# Side-chain substitutions in a minibinder against RutF

The target is the FMN reductase (NADH) RutF from Actinomycetota.

Target sequence: MAGSDPSPTEQAFQRIVAELGEPMLIVTTVAGDGERSGCLIGFATQTSIHPPHFLVCLSQKNHTYGVALRATHLGVHVVPEAGEAIAELFGGSTGDEVDKFARCAWRDGPHGVPLLDDCPSRLVGEILWRRDGGDHDAFQLAPVFAEYGGTEAELRFEEAKRIDPGHAP

Starting binder: SLRVFKEFWFAVMRGNAVAIRELLRDPDLTAKDYKAHIGVAKQRIKELEDHPLPADEKFLADLKEILPELKRKFPEREAEEAQ

This is the structural model for those sequences.
């Protein structure tokens, strides 16, 4: 879209996509040289059930995009309802280039991908391919690791209630 | 709140200056909100300047008008909250 006033089609499109309920996710990764990066994203969706695939889009203008081009795997994290601080950190609210990984709790996950402690629902996906989507590139992922955090109190409570002799694992 | 941050962040990333200005009319924005919004705007300006494209020129100019307004309002709101 040009930098001029939007056409009727562009206006309608903007309204449609705003109402679809975009996710708020954080992508993390690590390049072969050990450089870590992460950023807030909103353009993502499941693209296949069998096999399960997940697509994330990274802005070509974001530093994490450059690191992802040199990576084999991406971490994808759901920003939880209580996750304002972690979203602000990875969404660039500081305004300066900072080592985000010095300002949050994280640990090495599969393939060295950083896993964020504040985002208990997360996956690590193998990058299957990358395609030009305009100003964002789409990265197709095959999940190789996933943890589900759930809604904290209710899911933990429901899981505890499922300890029933008739449902042995 | 995460909702306030999300709305502003998406408006900035989508290049929607009208939506940004509308969001900034909210009288309930806190000093913390302004601080986060300043950071998001500063980072986006840097990204657009580092990757200049004709299609982004109007929005970049819009952000450069919006950022000083945010920087002016932040200390005003901070002082009000300290009372």
């Amino acid at each position: 879209m040009a930098g001029s006033d939007p056409s009727p089609t562009e206006q309608a499109f903007q309204r449609i996509v705003a109402e679809l309920g975009e996710p708020m996710l954080i992508v993390t990764t690590v390049a072969g040289d050990g450089e870590r990066s992460g950023c807030l994203i909103g353009f993502a969706t499941q693209t296949s059930i069998h096999p399960p695939h997940f697509l994330v889009c990274l802005s070509q203008k974001n530093h994490t995009y450059g690191v992802a081009l040199r990576a084999t795997h991406l971490g994808v994290h759901v920003v939880p309802e209580a996750g304002e601080a972690i979203a602000e950190l990875f969404g660039g609210s500081t305004g300066d280039e900072v080592d985000k990984f010095a300002r949050c709790a994280w640990r090495d996950g599969p393939h060295g991908v950083p896993l964020l402690d504040d985002c208990p629902s997360r996956l690590v996906g193998e990058i299957l391919w990358r395609r030009d989507g305009g100003d964002h590139d789409a990265f197709q992922l095959a999940p190789v690791f996933a943890e589900y955090g759930g809604t904290e109190a209710e899911l933990r409570f429901e899981e505890a209630k499922r300890i029933d002799p008739g449902h042995a694992p | 709140s995460l909702r306030v941050f999300k709305e502003f962040w998406f408006a900035v990333m989508r290049g929607n200056a009208v939506a940004i200005r509308e969001l900034l009319r909210d009288p309930d924005l806190t000093a913390k909100d302004y601080k986060a919004h300043i950071g998001v705007a500063k980072q986006r300006i840097k990204e657009l300047e580092d990757h200049p494209l004709p299609a982004d020129e109007k929005f970049l100019a819009d952000l450069k008008e919006i950022l000083p307004e945010l920087k002016r309002k932040f200390p005003e709101r901070e002082a009000e909250e300290a009372q």

All structures and binding changes here come from computational predictions for each variant, and none is measured.

## Helix 1 and its neighbours

Step 1. Our model estimates that W9→T leaves binding about unchanged. The binder's W9, in helix 1, lies against target L40, I41 and G91 and hydrogen-bonds to the G91 backbone, whereas threonine only grazes L40 and G91. Binder L2 and F10 pick up target M24, and F5 shifts from L40 to G91, which may offset the loss of the large ring. The parent sequence keeps W9.

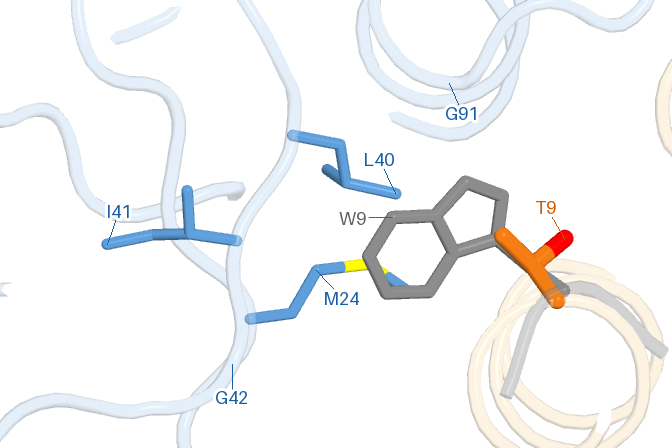
W9→T near target L40, I41 and G91, with the old side chain in gray, the new one in orange and target residues in blue. Dashes in these pictures mark polar contacts in a single prediction; the description keeps to bonds found in a majority of the models.

Step 2. A11→Q, compared with the parent sequence, produces equivalent predicted binding. Neither residue makes a lasting target contact from this helix 1 position. New contacts from binder Q43 and K46 to target T94 and D96 bring no net gain, and A11 stays.

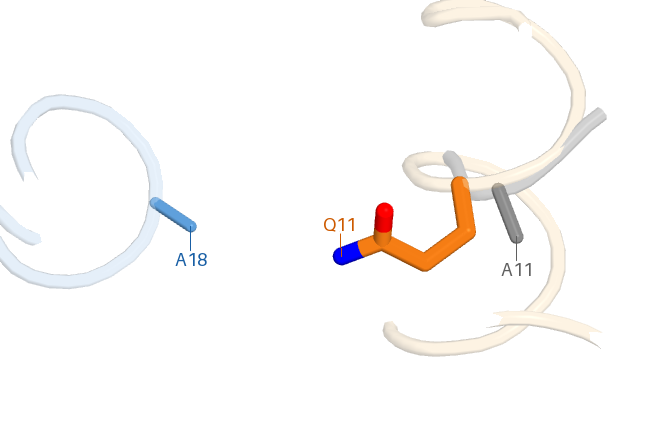
A11→Q with target A18.

Step 3. With F10→H in place, the binder is predicted to match the parent sequence. Histidine keeps the phenylalanine's contacts with target E22 and G42 and adds hydrogen bonding to the backbone of E22 and P23. The site seems to accept a polar ring as readily as a greasy one, perhaps because backbone partners are close by. F10 is retained.

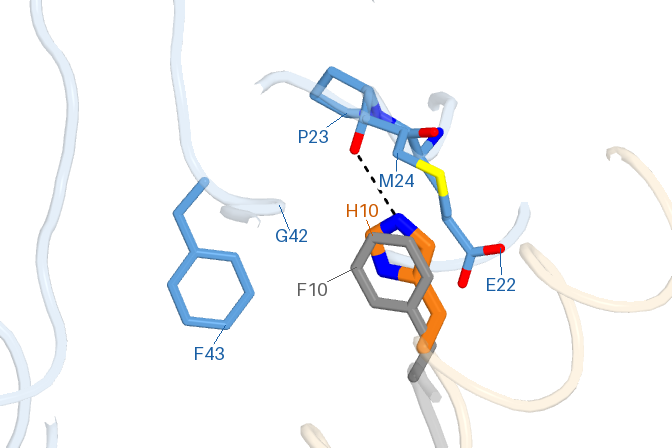
F10→H among target E22, P23 and G42.

Step 4. The model estimates that L2→A + R14→K + V40→N + Q43→M weakens binding. In helix 1, alanine gives up most of the leucine's contact with target V79, E81 and E84, while lysine preserves the arginine's bonds to target Q14 and E22. In helix 3, N40 swaps a backbone hydrogen bond with target G92 for a bond to S93, and M43 still rests on G92. Binder L48 and D56 also let go of target K61. No single substitution can be blamed, and the set is dropped.

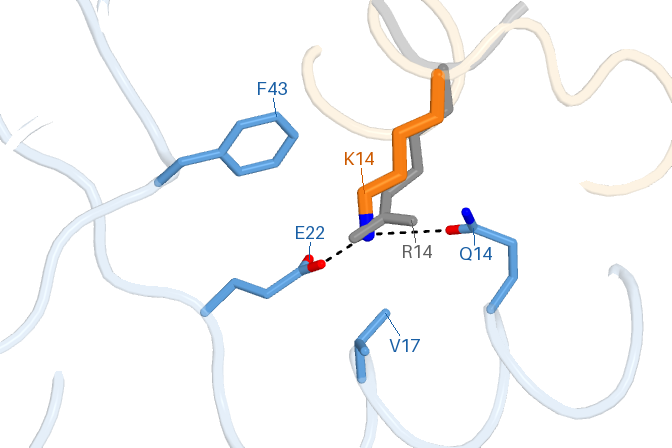
R14→K with target Q14, V17, E22 and F43.

Step 5. R14→Y + Q43→N gives about the same predicted binding as the parent sequence. The binder's R14 forms a salt bridge with target E22, hydrogen-bonds to Q14 and touches V17. Tyrosine instead lies against V17, E22 and F43 and hydrogen-bonds to E22. The shorter N43 only skims target G91 through T94. Neither is kept.

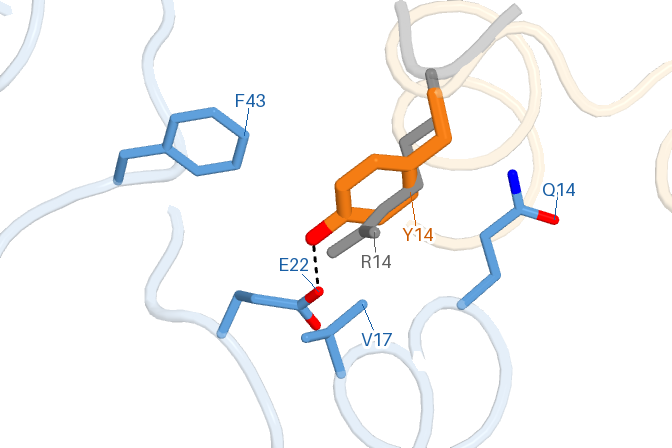
R14→Y, from the paired substitution, beside target V17, E22 and F43.

Step 6. With R14→Y alone, the binder is again expected to match the parent sequence. The ring makes the same contacts, so nonpolar surface plus a hydrogen bond can apparently stand in for the salt bridge. The comparison also suggests that Q43→N matters little in step 5. R14 stays.

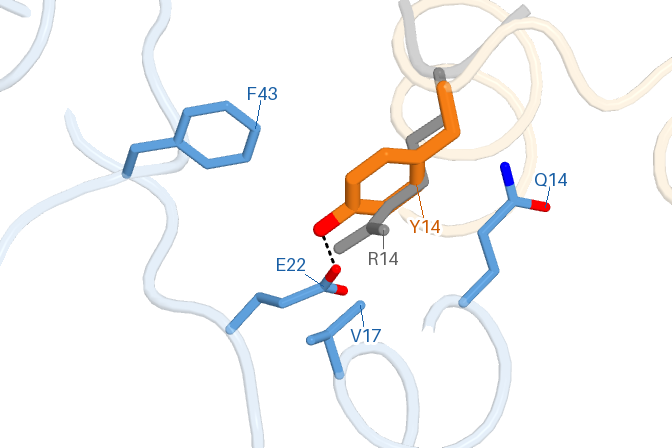
R14→Y alone, beside target V17, E22 and F43.

Step 7. Our model estimates that K6→V has little effect on binding. Valine loses the lysine's hydrogen bond to the target E22 backbone but still touches M24, which binder F10 now reaches too. That bond looks dispensable, plausibly because water can satisfy both partners. The parent sequence is unchanged.

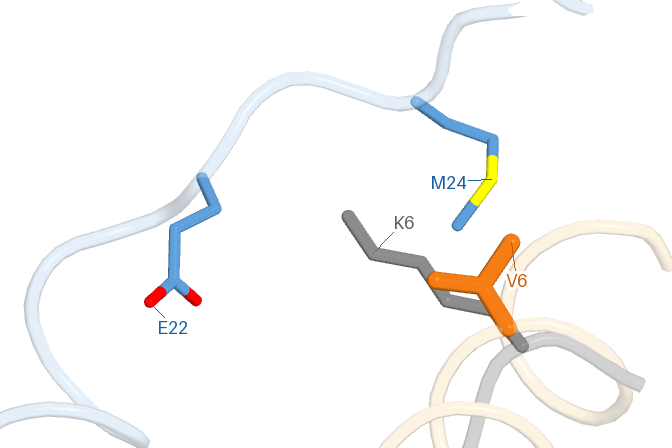
K6→V next to target E22 and M24.

## The N-terminal end and the contacts around target K61

Step 8. L2→K + R14→T + V40→I + K42→I produces far looser predicted binding than the parent sequence. The model cannot place this binder reliably, so there are no new contacts to read. Lysine replaces a leucine seated against target V79, threonine cannot form the salt bridge to E22, and the isoleucines alter helix 3 near target G92 and G95. Which of these matters is unresolved, and all are discarded.

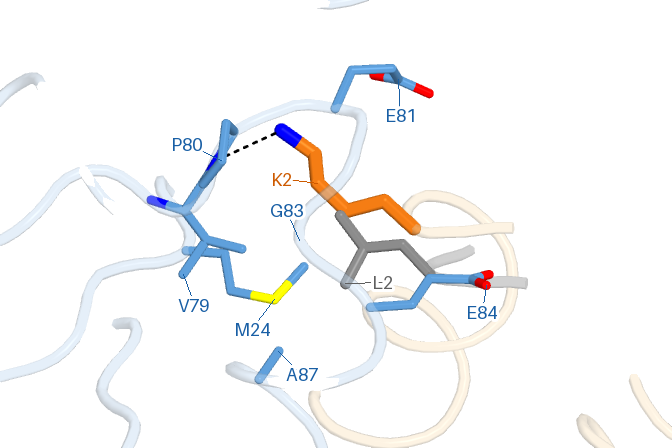
L2→K, with target V79, E81 and E84.

Step 9. With K6→R + V40→Y + L48→Y + A55→S in place, the binder is predicted to fall far below the parent sequence. Again no trustworthy docked structure emerges. Binder V40 sits backbone to backbone with target G92, so a tyrosine there might crowd the interface. That is a guess, since the residues facing target E22 and K61 also change, as does the noncontacting A55. None is carried forward.

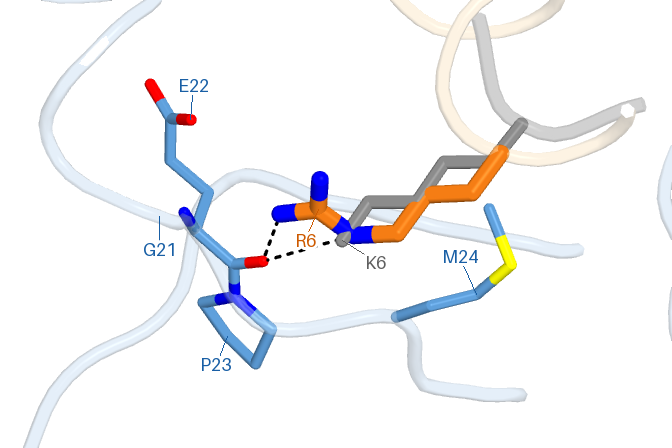
K6→R, with target E22, P23 and M24.

Step 10. The model estimates that S1→Q + D56→T sharply reduces binding. The binder's first residue loses its backbone hydrogen bond to target E84. In helix 4, neutral threonine cannot replace the salt bridge from D56 to target K61, and binder L48 also leaves that lysine. Widely separated parts of the interface loosen together, so their shares are unknown. The pair is rejected.

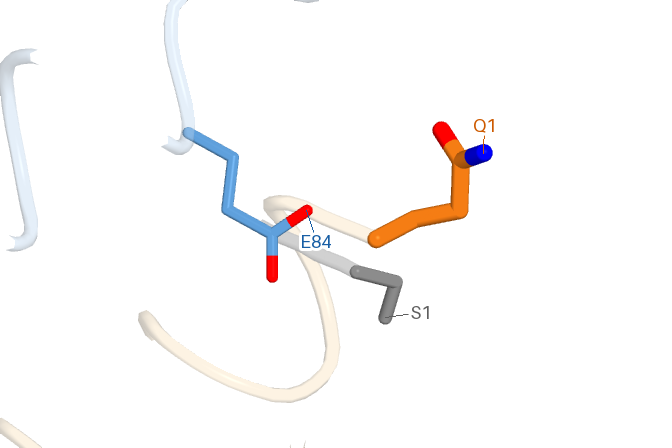
S1→Q beside target E84.

Step 11. F5→R, relative to the parent sequence, yields much weaker predicted binding. The binder's F5 nestles against target L40, A87 and E88, while arginine only brushes M24, E84 and E88. The nearby glutamates might seem to invite a positive charge, but no salt bridge forms. The likely need here is a hydrophobic group covering L40 and A87, and F5 stays.

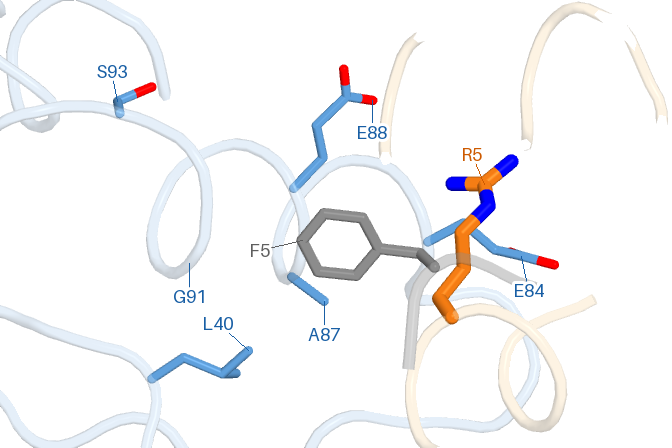
F5→R among target L40, E84, A87 and E88.

## Helices 3 and 4

Step 12. With K71→E in place, the binder is predicted to outperform the parent sequence. Neither residue at this helix 4 position has a steady target contact, and the only gain is a hydrogen bond from binder Q43 to the target S93 backbone. The charge reversal may act through the binder's own fold, but the contacts do not really explain the result. This variant becomes the parent sequence.

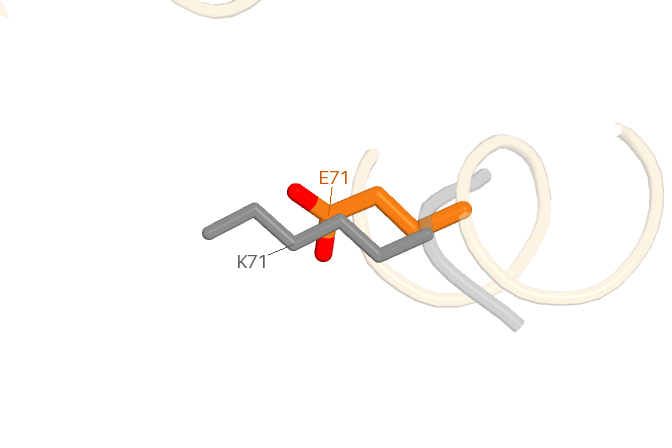
K71→E, with no target residue near enough to draw.

Step 13. Our model estimates that L48→V + L53→D strengthens binding. Both positions actually draw back from target K61: V48 in helix 3 only grazes it, and D53 in the following loop has no stable contact. Elsewhere, binder K58 gains a salt bridge to target D5 and N16 meets target Q14, although R44 comes near the like-charged K61. The benefit may therefore be indirect, and it cannot be assigned to either substitution. Both join the parent sequence.

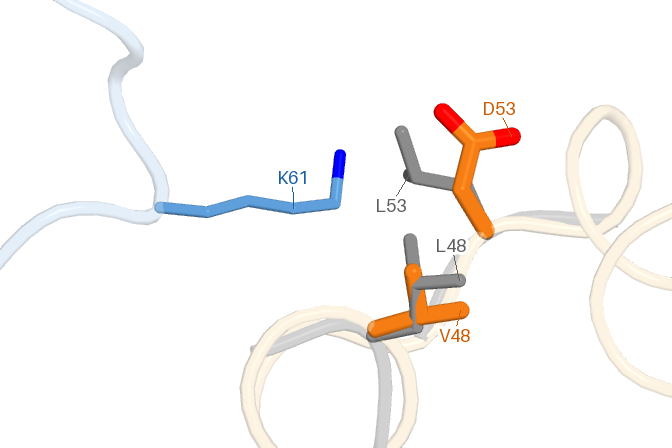
L48→V + L53→D, with target K61.

Step 14. R3→E + K46→R + E47→Q + F74→H produces tighter predicted binding than the parent sequence. In helix 3, R46 hydrogen-bonds to the target G95 backbone, where lysine had no steady partner, and Q47 leans on target K61 as the glutamate did. Binder Q43 gains a hydrogen bond to the G91 backbone, while positions 3 and 74 stay off the target. Arginine's guanidinium group suits exposed backbone carbonyls, which could help, though its effect is not isolated. All four are carried forward.

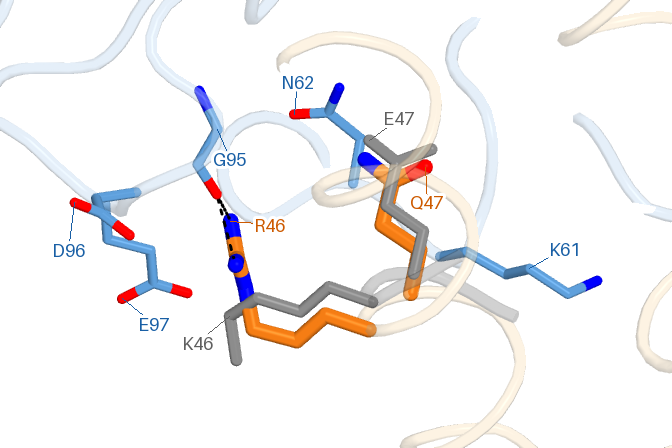
K46→R + E47→Q, with target K61, G95 and D96.

## The patches at target E84 and G91–G95

Step 15. With L2→V + R46→I in place, the binder is expected to underperform the parent sequence. The shorter valine touches target G83 and E84 but no longer V79 or E81, and isoleucine cannot donate a side-chain hydrogen bond to G95. Binder K32 loses a salt bridge to target E88, and Q43 shifts its bond from G91 to G92. Either substitution could be responsible, and neither is kept.

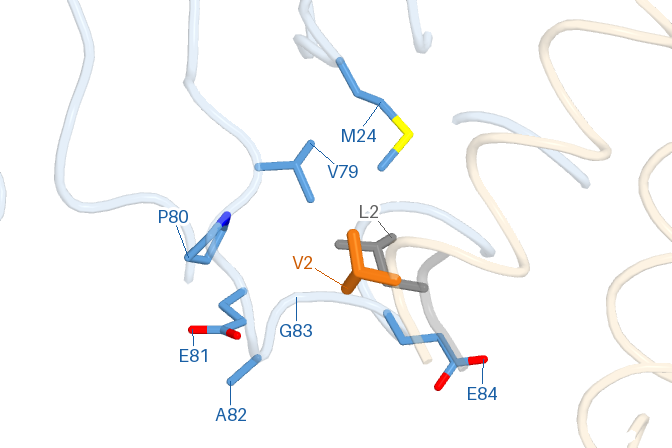
L2→V near target V79, E81, G83 and E84.

Step 16. The model estimates that G39→Y greatly diminishes binding. The binder's G39, in helix 3, lies lightly along target G92 through G95. Tyrosine adds contact with G92, but binder W9 and Q43 lose contacts with G91, and K32 loses its salt bridge to E88. The ring probably acts as a wedge where the two chains need to approach closely. G39 stays.

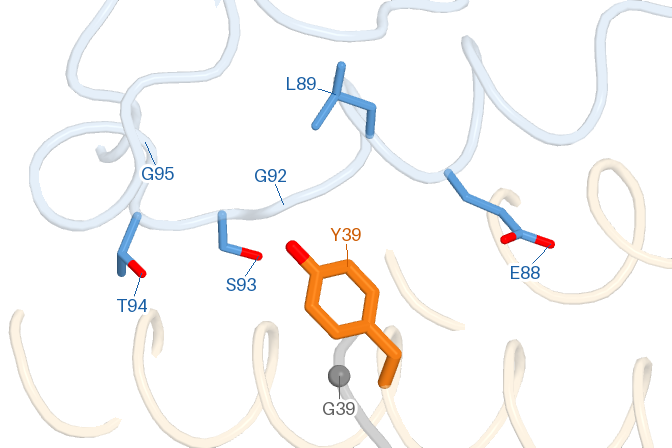
G39→Y against target G92, S93, T94 and G95.

Step 17. S1→I + F5→I + R44→L + E57→D gives far looser predicted binding than the parent sequence, and the model finds no dependable arrangement of the complex. Losing the F5 ring is a reasonable suspect after step 11. However, the binder positions near target E84, K61 and A2 change too, so this does not show that isoleucine alone is too small. The set is discarded.

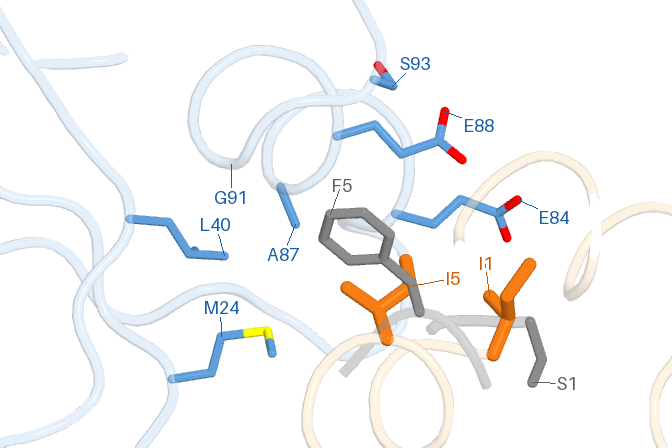
F5→I + S1→I, with target L40, E84, A87 and E88.

Step 18. With L2→P + G39→A + P54→A + E57→Y in place, the binder is predicted to trail the parent sequence by a wide margin. Of the leucine's partners, proline keeps only target E84. A39 presses on G92, and the hydrogen bonds from binder Q43 and R46 to G91 and G95 disappear, although R46 finds a salt bridge to E97. In helix 4, A54 grazes target A2 and Y57 loses it. Crowding at position 39 would fit step 16, but remains unproven here. None is kept.

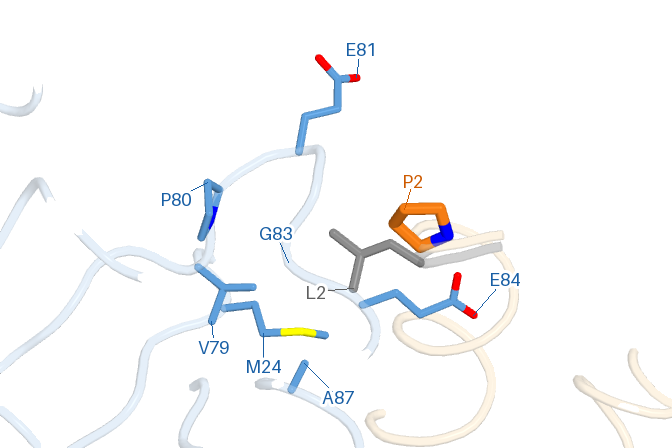
L2→P near target V79, E81 and E84.

## The interface as a whole

The best design comes from step 14 and carries R3→E + K46→R + E47→Q + L48→V + L53→D + K71→E + F74→H. It is predicted to bind far better than the start, with a confidently modelled interface.

Final binder: SLEVFKEFWFAVMRGNAVAIRELLRDPDLTAKDYKAHIGVAKQRIRQVEDHPDPADEKFLADLKEILPELERKHPEREAEEAQ

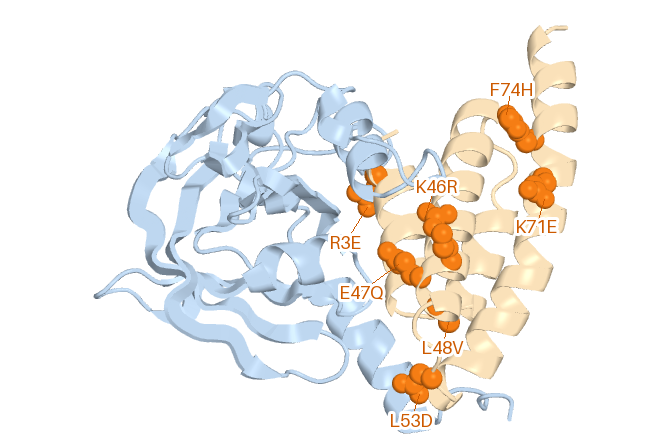
The final complex, with the target in pale blue, the binder in pale orange and side chains that differ from the start as orange spheres.

The predictions favor a hydrophobic anchor at binder position 5, with phenylalanine covering target L40 and A87. They also lean toward leucine at position 2, reaching target V79: every replacement fares worse, though always alongside other substitutions. The rest of helix 1 is more forgiving, accepting V6, T9, H10 or Y14 individually with little predicted change.

Along target G91–G95, the model favors a close fit to the backbone. That means glycine at binder position 39, the backbone hydrogen bond from V40, and donors such as Q43 and R46. Around the edges, the best design pairs charges, with binder K32 at target E84 and E88, R14 at E22, D56 at K61 and K58 at D5, though none of these is shown to be essential alone.

The clearest things to avoid, on these predictions, are arginine at binder position 5 and bulk at position 39. Positions away from the target deserve attention too, since K71→E improves modelled binding without touching it.